The starting design is a 64-residue minibinder that lays its second and third helices against the copper chaperone PCu(A)C from Propionibacteriaceae. Every structure and binding outcome described here is a computational prediction, not a measurement.

Target sequence: MIRRDFLSAVLSGTALTAAAMLSGCGTESAPGADGTPTATILVARPWVRTTDGAKDTTMSAAFMDLTNPGDRAVRLVKASADFATTVELHRMSEVDGKKVMEVAPDGIVIEAGSHRHLVSGGHHIMLMGLTRSLPVGEEVSLTLEFDTGQRETITAMVKEFTEEEDHYHSPTATP

Starting binder sequence: QDEFDFFNYDFKDESSRERKIRRIKYLRENIEYIERNFGDSPEGQEALRQLRRLRRRLIALVEQ

Backbone model:
């Protein structure tokens, strides 16, 4: 379904003559084969779980909202942080009617025109082999890479986990 | 996994029209989210233009 909607997106033929480019120096985005710009994924509310009071101080996780305003699916394919020796992308899958958390070696998909919440108990970024503590209130840097070529370093606040933050991502009680 | 139930909205008995209508509603919700959280940034305004275009195109397809 989503992939077939790009039939309408292709009708934007006026982009053919957009040689009046502003700055092609962004380097993170490349035009598609027909000159259609690749959408930029918006990252909102990035945060990292504190190690303060944690039972396992060698691990943490990063959470955020990712929005894809484009007409093609995009995958988050890599994340990194200088304070973690191993970073894995995890996804929620369904096997035999049960939800299973597993490593997502092919990345986390954000569908066209959609957003995805990276949350505890869902898709998220696992930070392992931490080389230092992560105290509440510290800001840390994460680098995200998408299969579109977008590479972005973001600043995430270190926070204490609360159920309230998970709750705000789902305003509708019954999906 | 014998029974291939696509959580990505590919239910066997759901029509293409029903999927488009659901996407139109979802795009409105996404637009509202971006307005609240990115409405005063250039990146947010570009994303809103893209999302609104997608929604208009889906509406036009449903009305065919």

On helix 2, the binder's R23, Y26, L27 and N30 meet the target's A112 to H115 stretch. Farther along, its Y33 hydrogen-bonds to target R45 and D65, while I34 and F38 cover the strand surface around target L42. Helix 3 gathers A47, Q50 and L51 around the target's loop residue P69.

## Design 1: position 38

Changing F to Y at position 38 is predicted to make the design bind worse. The phenylalanine rests on target L42, V43 and A44. Tyrosine adds only a hydroxyl, yet the variant cannot be placed reliably, suggesting that this largely nonpolar patch prefers an unadorned ring.

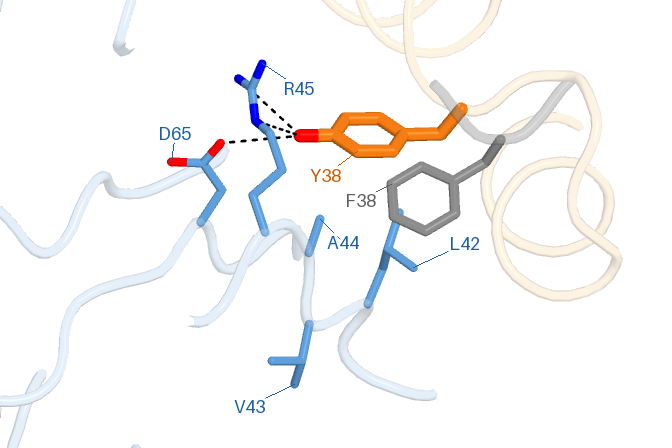
F to Y at binder position 38 near target L42, V43 and A44, with the old side chain gray, the new one orange and target residues blue. In every panel, a dashed line is a polar contact in that particular model; some don't hold up in repeat predictions, and the text doesn't count them.

## Design 2: positions 37 and 38

N to D at position 37 with F to V at position 38 is expected to reduce affinity. N37 only grazes target R45, and an acid might suit that neighbor, but valine offers target L42 to A44 much less surface than phenylalanine. No dependable bound arrangement emerges.

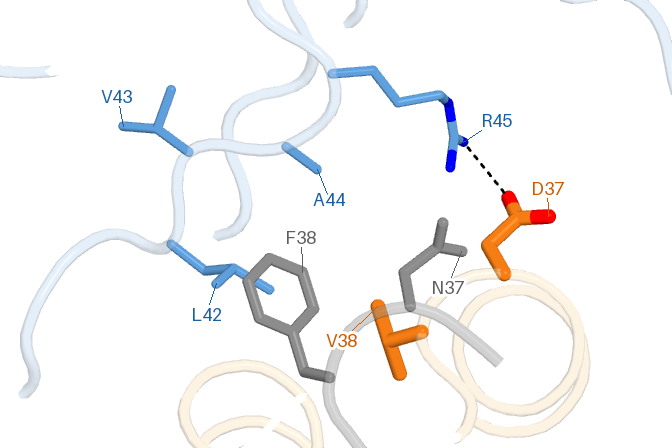
N to D at 37 and F to V at 38, near target L42, A44 and R45.

## Design 3: positions 23, 26 and 50

The calculation disfavors R to L at position 23, Y to W at 26 and Q to L at 50. The original arginine and tyrosine hydrogen-bond to the target backbone at A112 and H115, and the glutamine touches target P69. Losing polar groups may matter, but the new placement is uncertain.

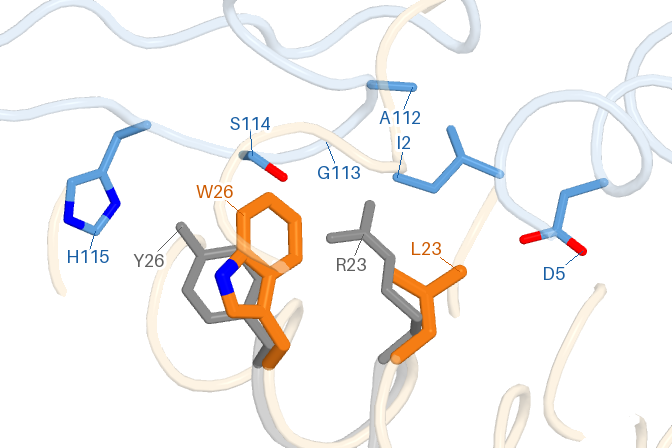
R to L at 23 and Y to W at 26, overlaid on the earlier pose near target A112 to H115.

## Design 4: position 16

S to F at position 16 is expected to give a weaker binder. The serine has no lasting contact with the target and the variant has no reliable pose, so the contacts leave this result unexplained.

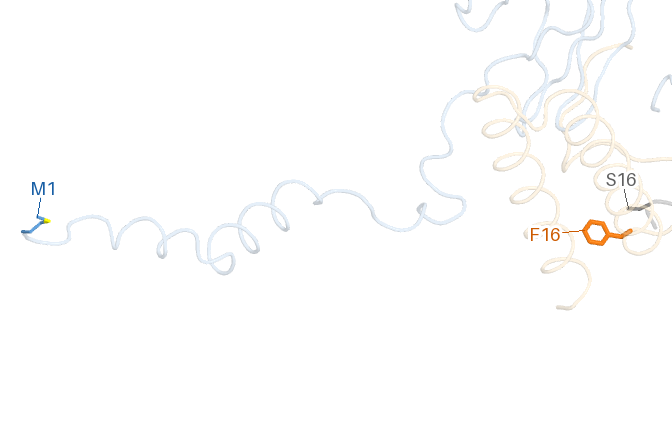
S to F at 16, shown with target M1.

## Design 5: positions 7 and 57

With F to M at position 7 and R to E at 57, the design is predicted to bind far worse. Neither original residue engages the target consistently. The variant's position is unresolved, and the contacts offer no cause.

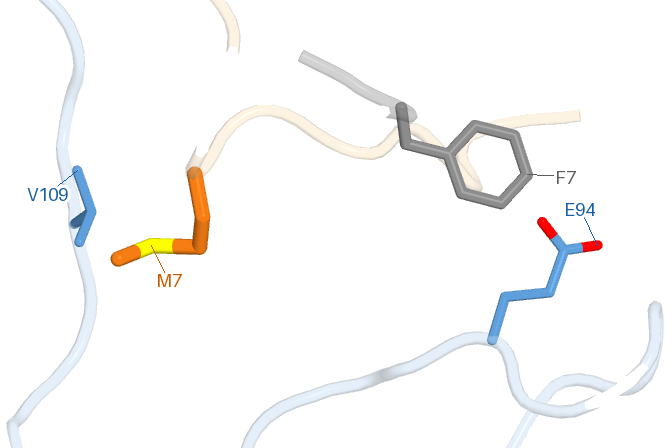
F to M at 7, overlaid on the earlier pose near target E94 and V109.

## Design 6: positions 26 and 34

Y to F at position 26 plus I to L at 34 is expected to reduce affinity sharply. The first removes the hydroxyl that can bond to target H115, and the second reshapes a side chain lying against target L42 and T67. Either could explain why the model finds no convincing fit.

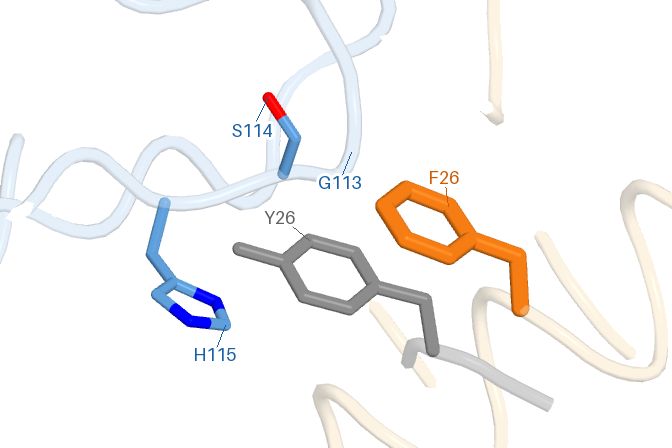
Y to F at 26, beside target G113, S114 and H115.

## Design 7: positions 6, 34 and 37

F to Y at position 6, I to V at 34 and N to E at 37 are together predicted to bind better. As the binder repositions, E37 turns a glancing contact with target R45 into a salt bridge. V34 keeps target L42 but gives up T67, and position 6 still has no regular partner. The charge pair is a plausible contributor, though it is not isolated. All three mutations enter the running best.

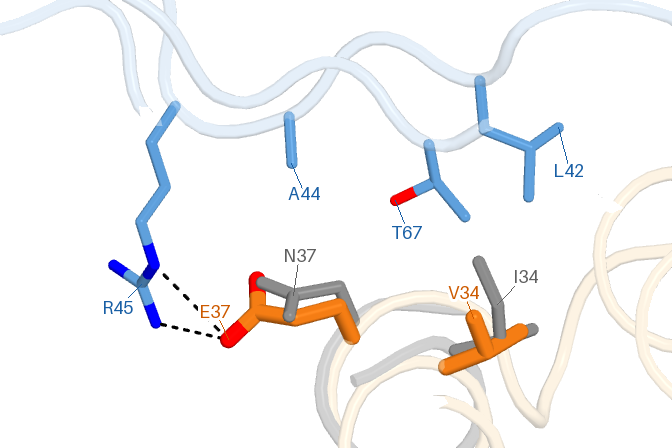
I to V at 34 and N to E at 37 near target L42, R45 and T67, with the old binder overlaid on the new pose.

## Design 8: positions 47 and 54

A to E at position 47 with L to A at 54 is strongly disfavored by the calculation. The small A47 sits against target L42 and P69, where a larger, charged group probably fits badly, and shortening L54 withdraws surface from target D71. No trustworthy pose results.

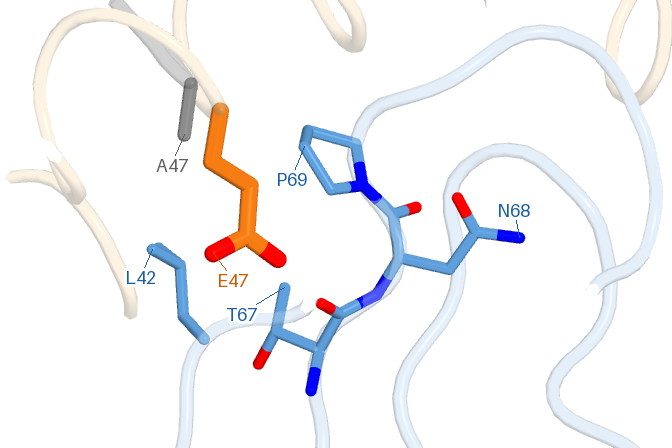
A to E at 47, overlaid on the earlier pose near target L42 and P69.

## Design 9: positions 43 and 50

E to Q at position 43 and Q to R at 50 are expected to enhance affinity. Position 43 still just brushes target L42. R50 keeps the glutamine's hydrogen bond to the target's P37 backbone and its contact with P69, and the longer chain also reaches A39. A shift brings binder F7 and N8 against target S114 and E111. The added surface may help, and both mutations are carried forward.

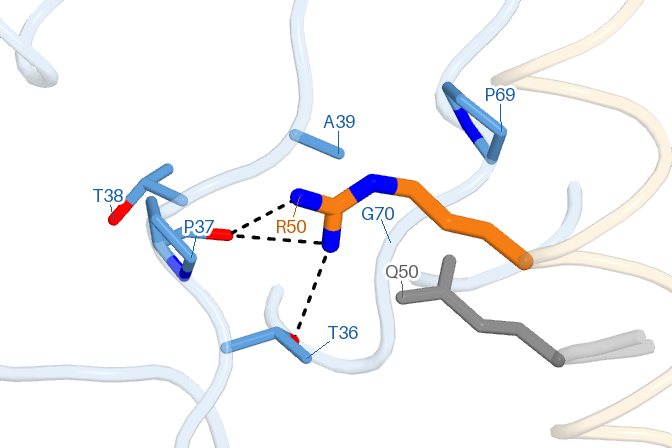
Q to R at 50, among target P37, A39 and P69.

## Design 10: positions 2 and 38

D to E at position 2 with F to V at 38 is expected to make a much weaker binder. D2's salt bridge to target K99 gives way to a faint contact with R75, and V38 holds target L42 but loses V43 and A44. The binder moves, gaining contacts through Y33 and V34 but shedding those of F7 and N8.

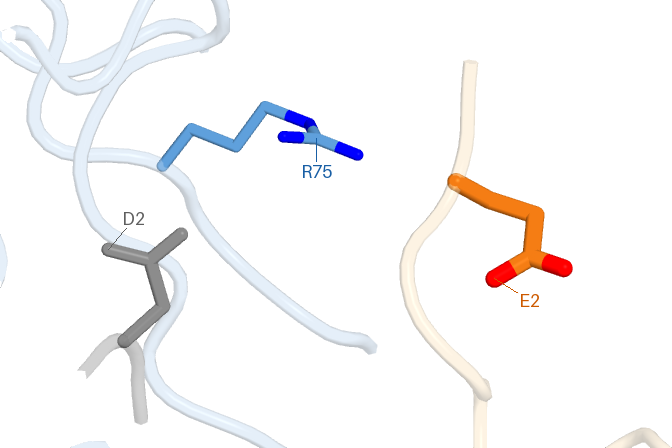
D to E at 2 near target R75, with the old binder overlaid on the new pose.

## Design 11: positions 49, 54 and 57

The combination of R to S at position 49, L to V at 54 and R to T at 57 is predicted to bind far worse. R49 has no stable partner and L54 only skims the target, but R57 by now forms a salt bridge with target D71. Threonine cannot replace that charge, which may be why the variant lacks a settled pose.

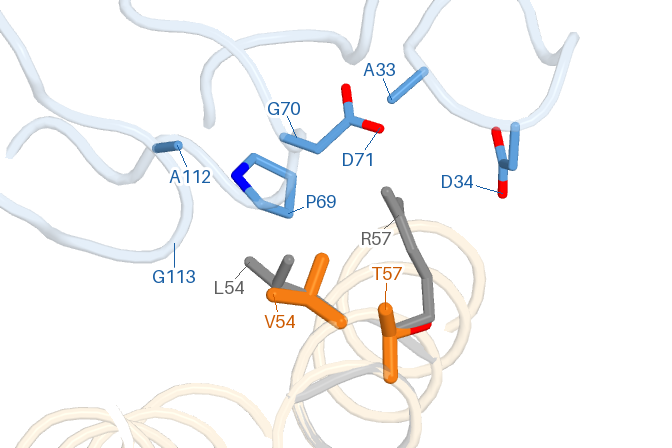
L to V at 54 and R to T at 57, overlaid on the earlier pose near target G70 and D71.

## Design 12: position 30

N to L at position 30 is predicted to bind far better. The asparagine hydrogen-bonds to target H115 and the G113 backbone, whereas leucine nestles against T67, S114 and H115. The binder resettles: F7 and N8 let go, R23 bonds to the target's A112 backbone, and Y26 gains packing and a hydrogen bond with H115.

Burying a polar group costs its bonds to water, so a well-fitting nonpolar side chain can be worth more, and that appears to be the case here. This becomes the running best.

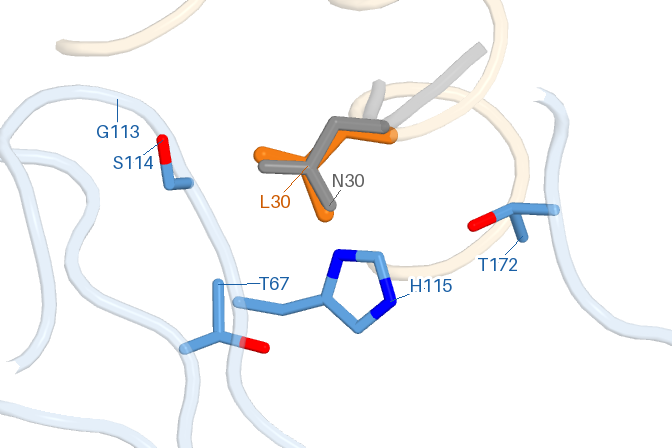
N to L at 30, beside target T67, S114 and H115.

## Design 13: positions 29 and 38

E to A at position 29 with F to W at 38 leaves predicted affinity about the same. Alanine loses the hydrogen bond to the target's A173 backbone, while tryptophan covers L42 to A44 as phenylalanine does. Binder Y33 and E37 gain contacts and Y26 loses some with target H115, so the effects may cancel. The running best stands.

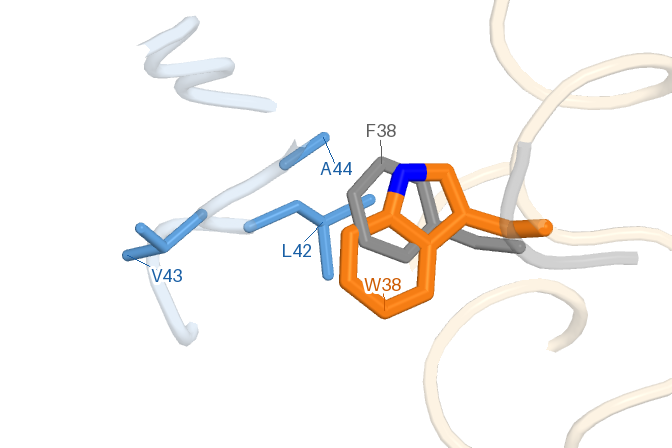
F to W at 38, over target L42, V43 and A44.

## Design 14: positions 38 and 47

The calculation heavily disfavors F to M at position 38 with A to L at 47. Both sites border target L42. One trades a flat ring for a flexible chain and the other adds bulk where there may be little room, and the variant finds no clear seat.

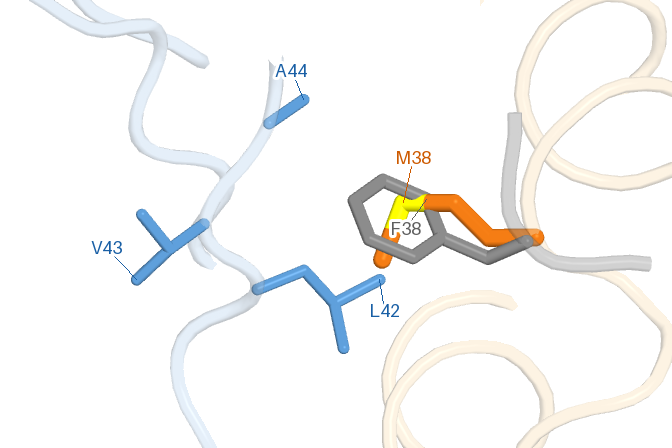
F to M at 38, overlaid on the earlier pose near target L42, V43 and A44.

## Design 15: positions 29 and 38

E to T at position 29 and F to Y at 38 are expected to weaken binding. Threonine swaps the bond to target A173 for contact with P171. Y38 keeps the ring contacts and even hydrogen-bonds to the target's V43 and A44 backbone, but binder L30 and V34 come away from target T67 and L42. Satisfying the hydroxyl may cost packing nearby.

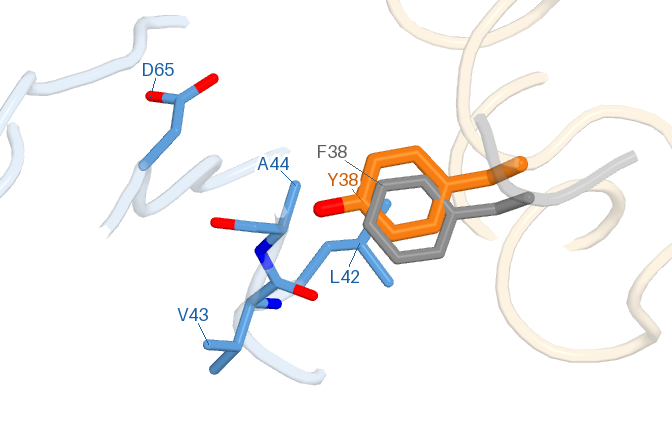
F to Y at 38, shown with target L42, V43, A44 and D65.

## Design 16: positions 3, 38 and 43

A design with E to Q at position 3, F to L at 38 and Q to N at 43 is predicted to bind worse. Positions 3 and 43 contribute little contact before or after, while L38 misses target V43. Binder E37 settles closer against target R45, but L54 leaves D71. Reduced coverage is a possible cause.

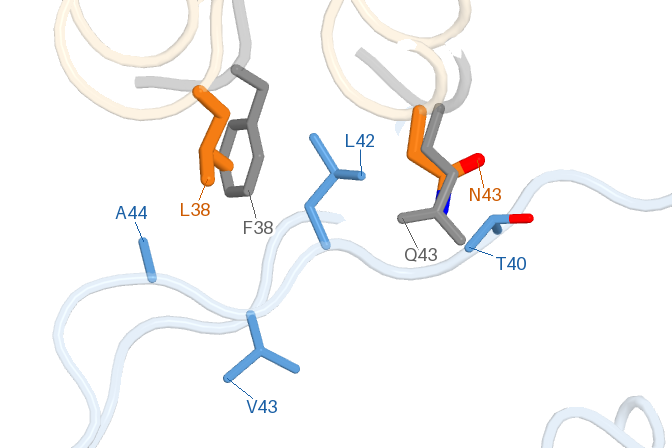
F to L at 38 and Q to N at 43, near target T40 and L42 to A44.

## Design 17: position 23

R to M at position 23 is expected to reduce affinity. Arginine hydrogen-bonds to the target backbone at A112 and G113, whereas methionine merely leans on G113. This spot seems to need a hydrogen-bond donor as well as length.

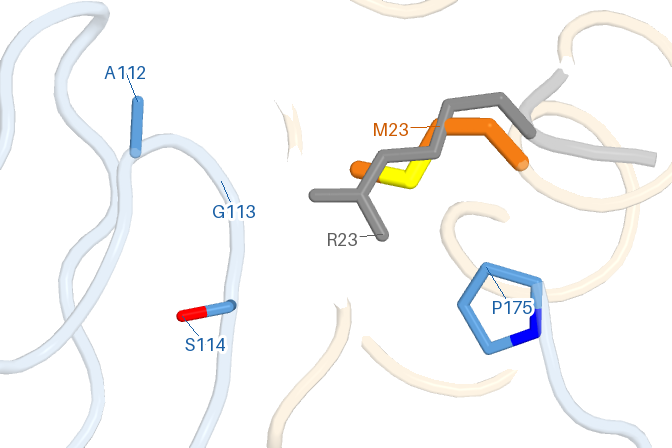
R to M at 23, beside target A112 and G113.

## Design 18: position 26

Y to I at position 26 is disfavored by the calculation. Tyrosine lies against target S114, H115, T174 and P175 and bonds to both the backbone and side chain of H115. Isoleucine sustains none of this, probably lacking both the reach and the polar tip.

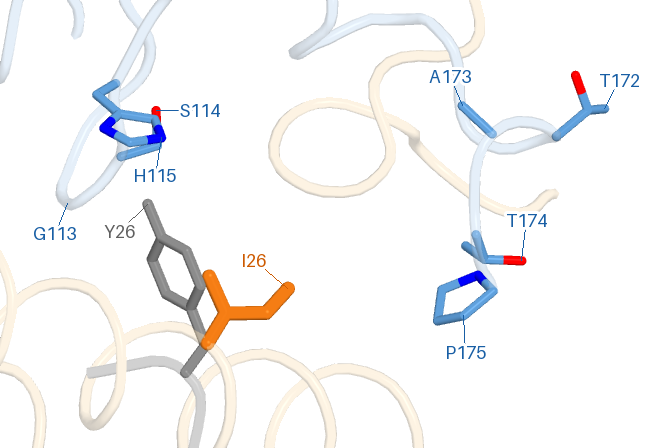
Y to I at 26, near target S114, H115, T174 and P175.

## Design 19: positions 2, 26 and 50

D to K at position 2, Y to F at 26 and R to K at 50 are expected to yield a weaker binder. Position 2 stays clear of the target, and K50 preserves the contacts with target A39 and P69. F26 retains only target S114, which points to the missing hydroxyl without proving it responsible.

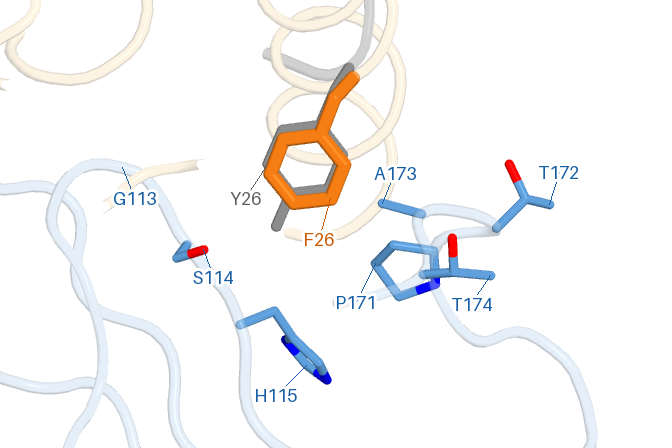
Y to F at 26, near target G113, S114 and H115.

## What this target wants

Design 12 is the best overall, with a confidently modelled interface and far better predicted binding than the start. It carries Y6, L30, V34, E37, Q43 and R50, with Y6 now touching target A112.

Final sequence: QDEFDYFNYDFKDESSRERKIRRIKYLRELIEYVEREFGDSPQGQEALRRLRRLRRRLIALVEQ

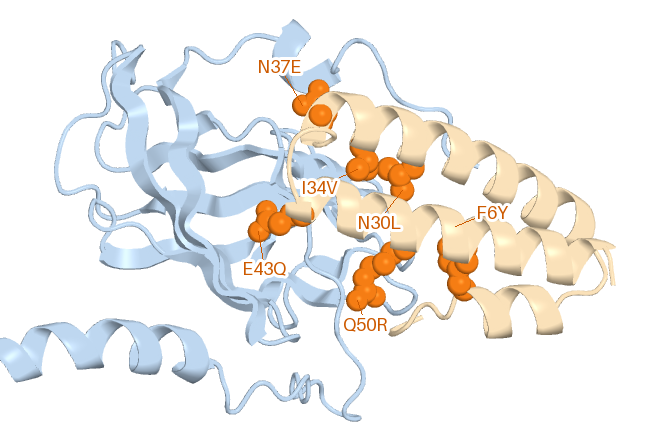
The final complex, with the target pale blue, the binder pale orange and side chains that differ from the start as orange spheres.

The predictions favor a nonpolar center on the target's strands. The clearest evidence is for leucine at binder position 30, against target T67, S114 and H115. Position 38 suits a large aromatic over target L42 to A44, with phenylalanine retained and tryptophan apparently tolerated. Binder V34 and the small A47 share target L42.

Around that center, the models favor polar groups with specific partners: arginine at 23 for the target's A112 and G113 backbone, and tyrosine at 26 for its H115. Binder E37 and R57 pair with target R45 and D71, and R50 stretches across target A39 and P69, though these three are never changed alone.

The calculations argue against removing the hydrogen-bonding groups at 23 and 26, or placing tyrosine at 38. Nonaromatic residues at 38 and larger ones at 47 also look unpromising, although they appear only alongside other mutations.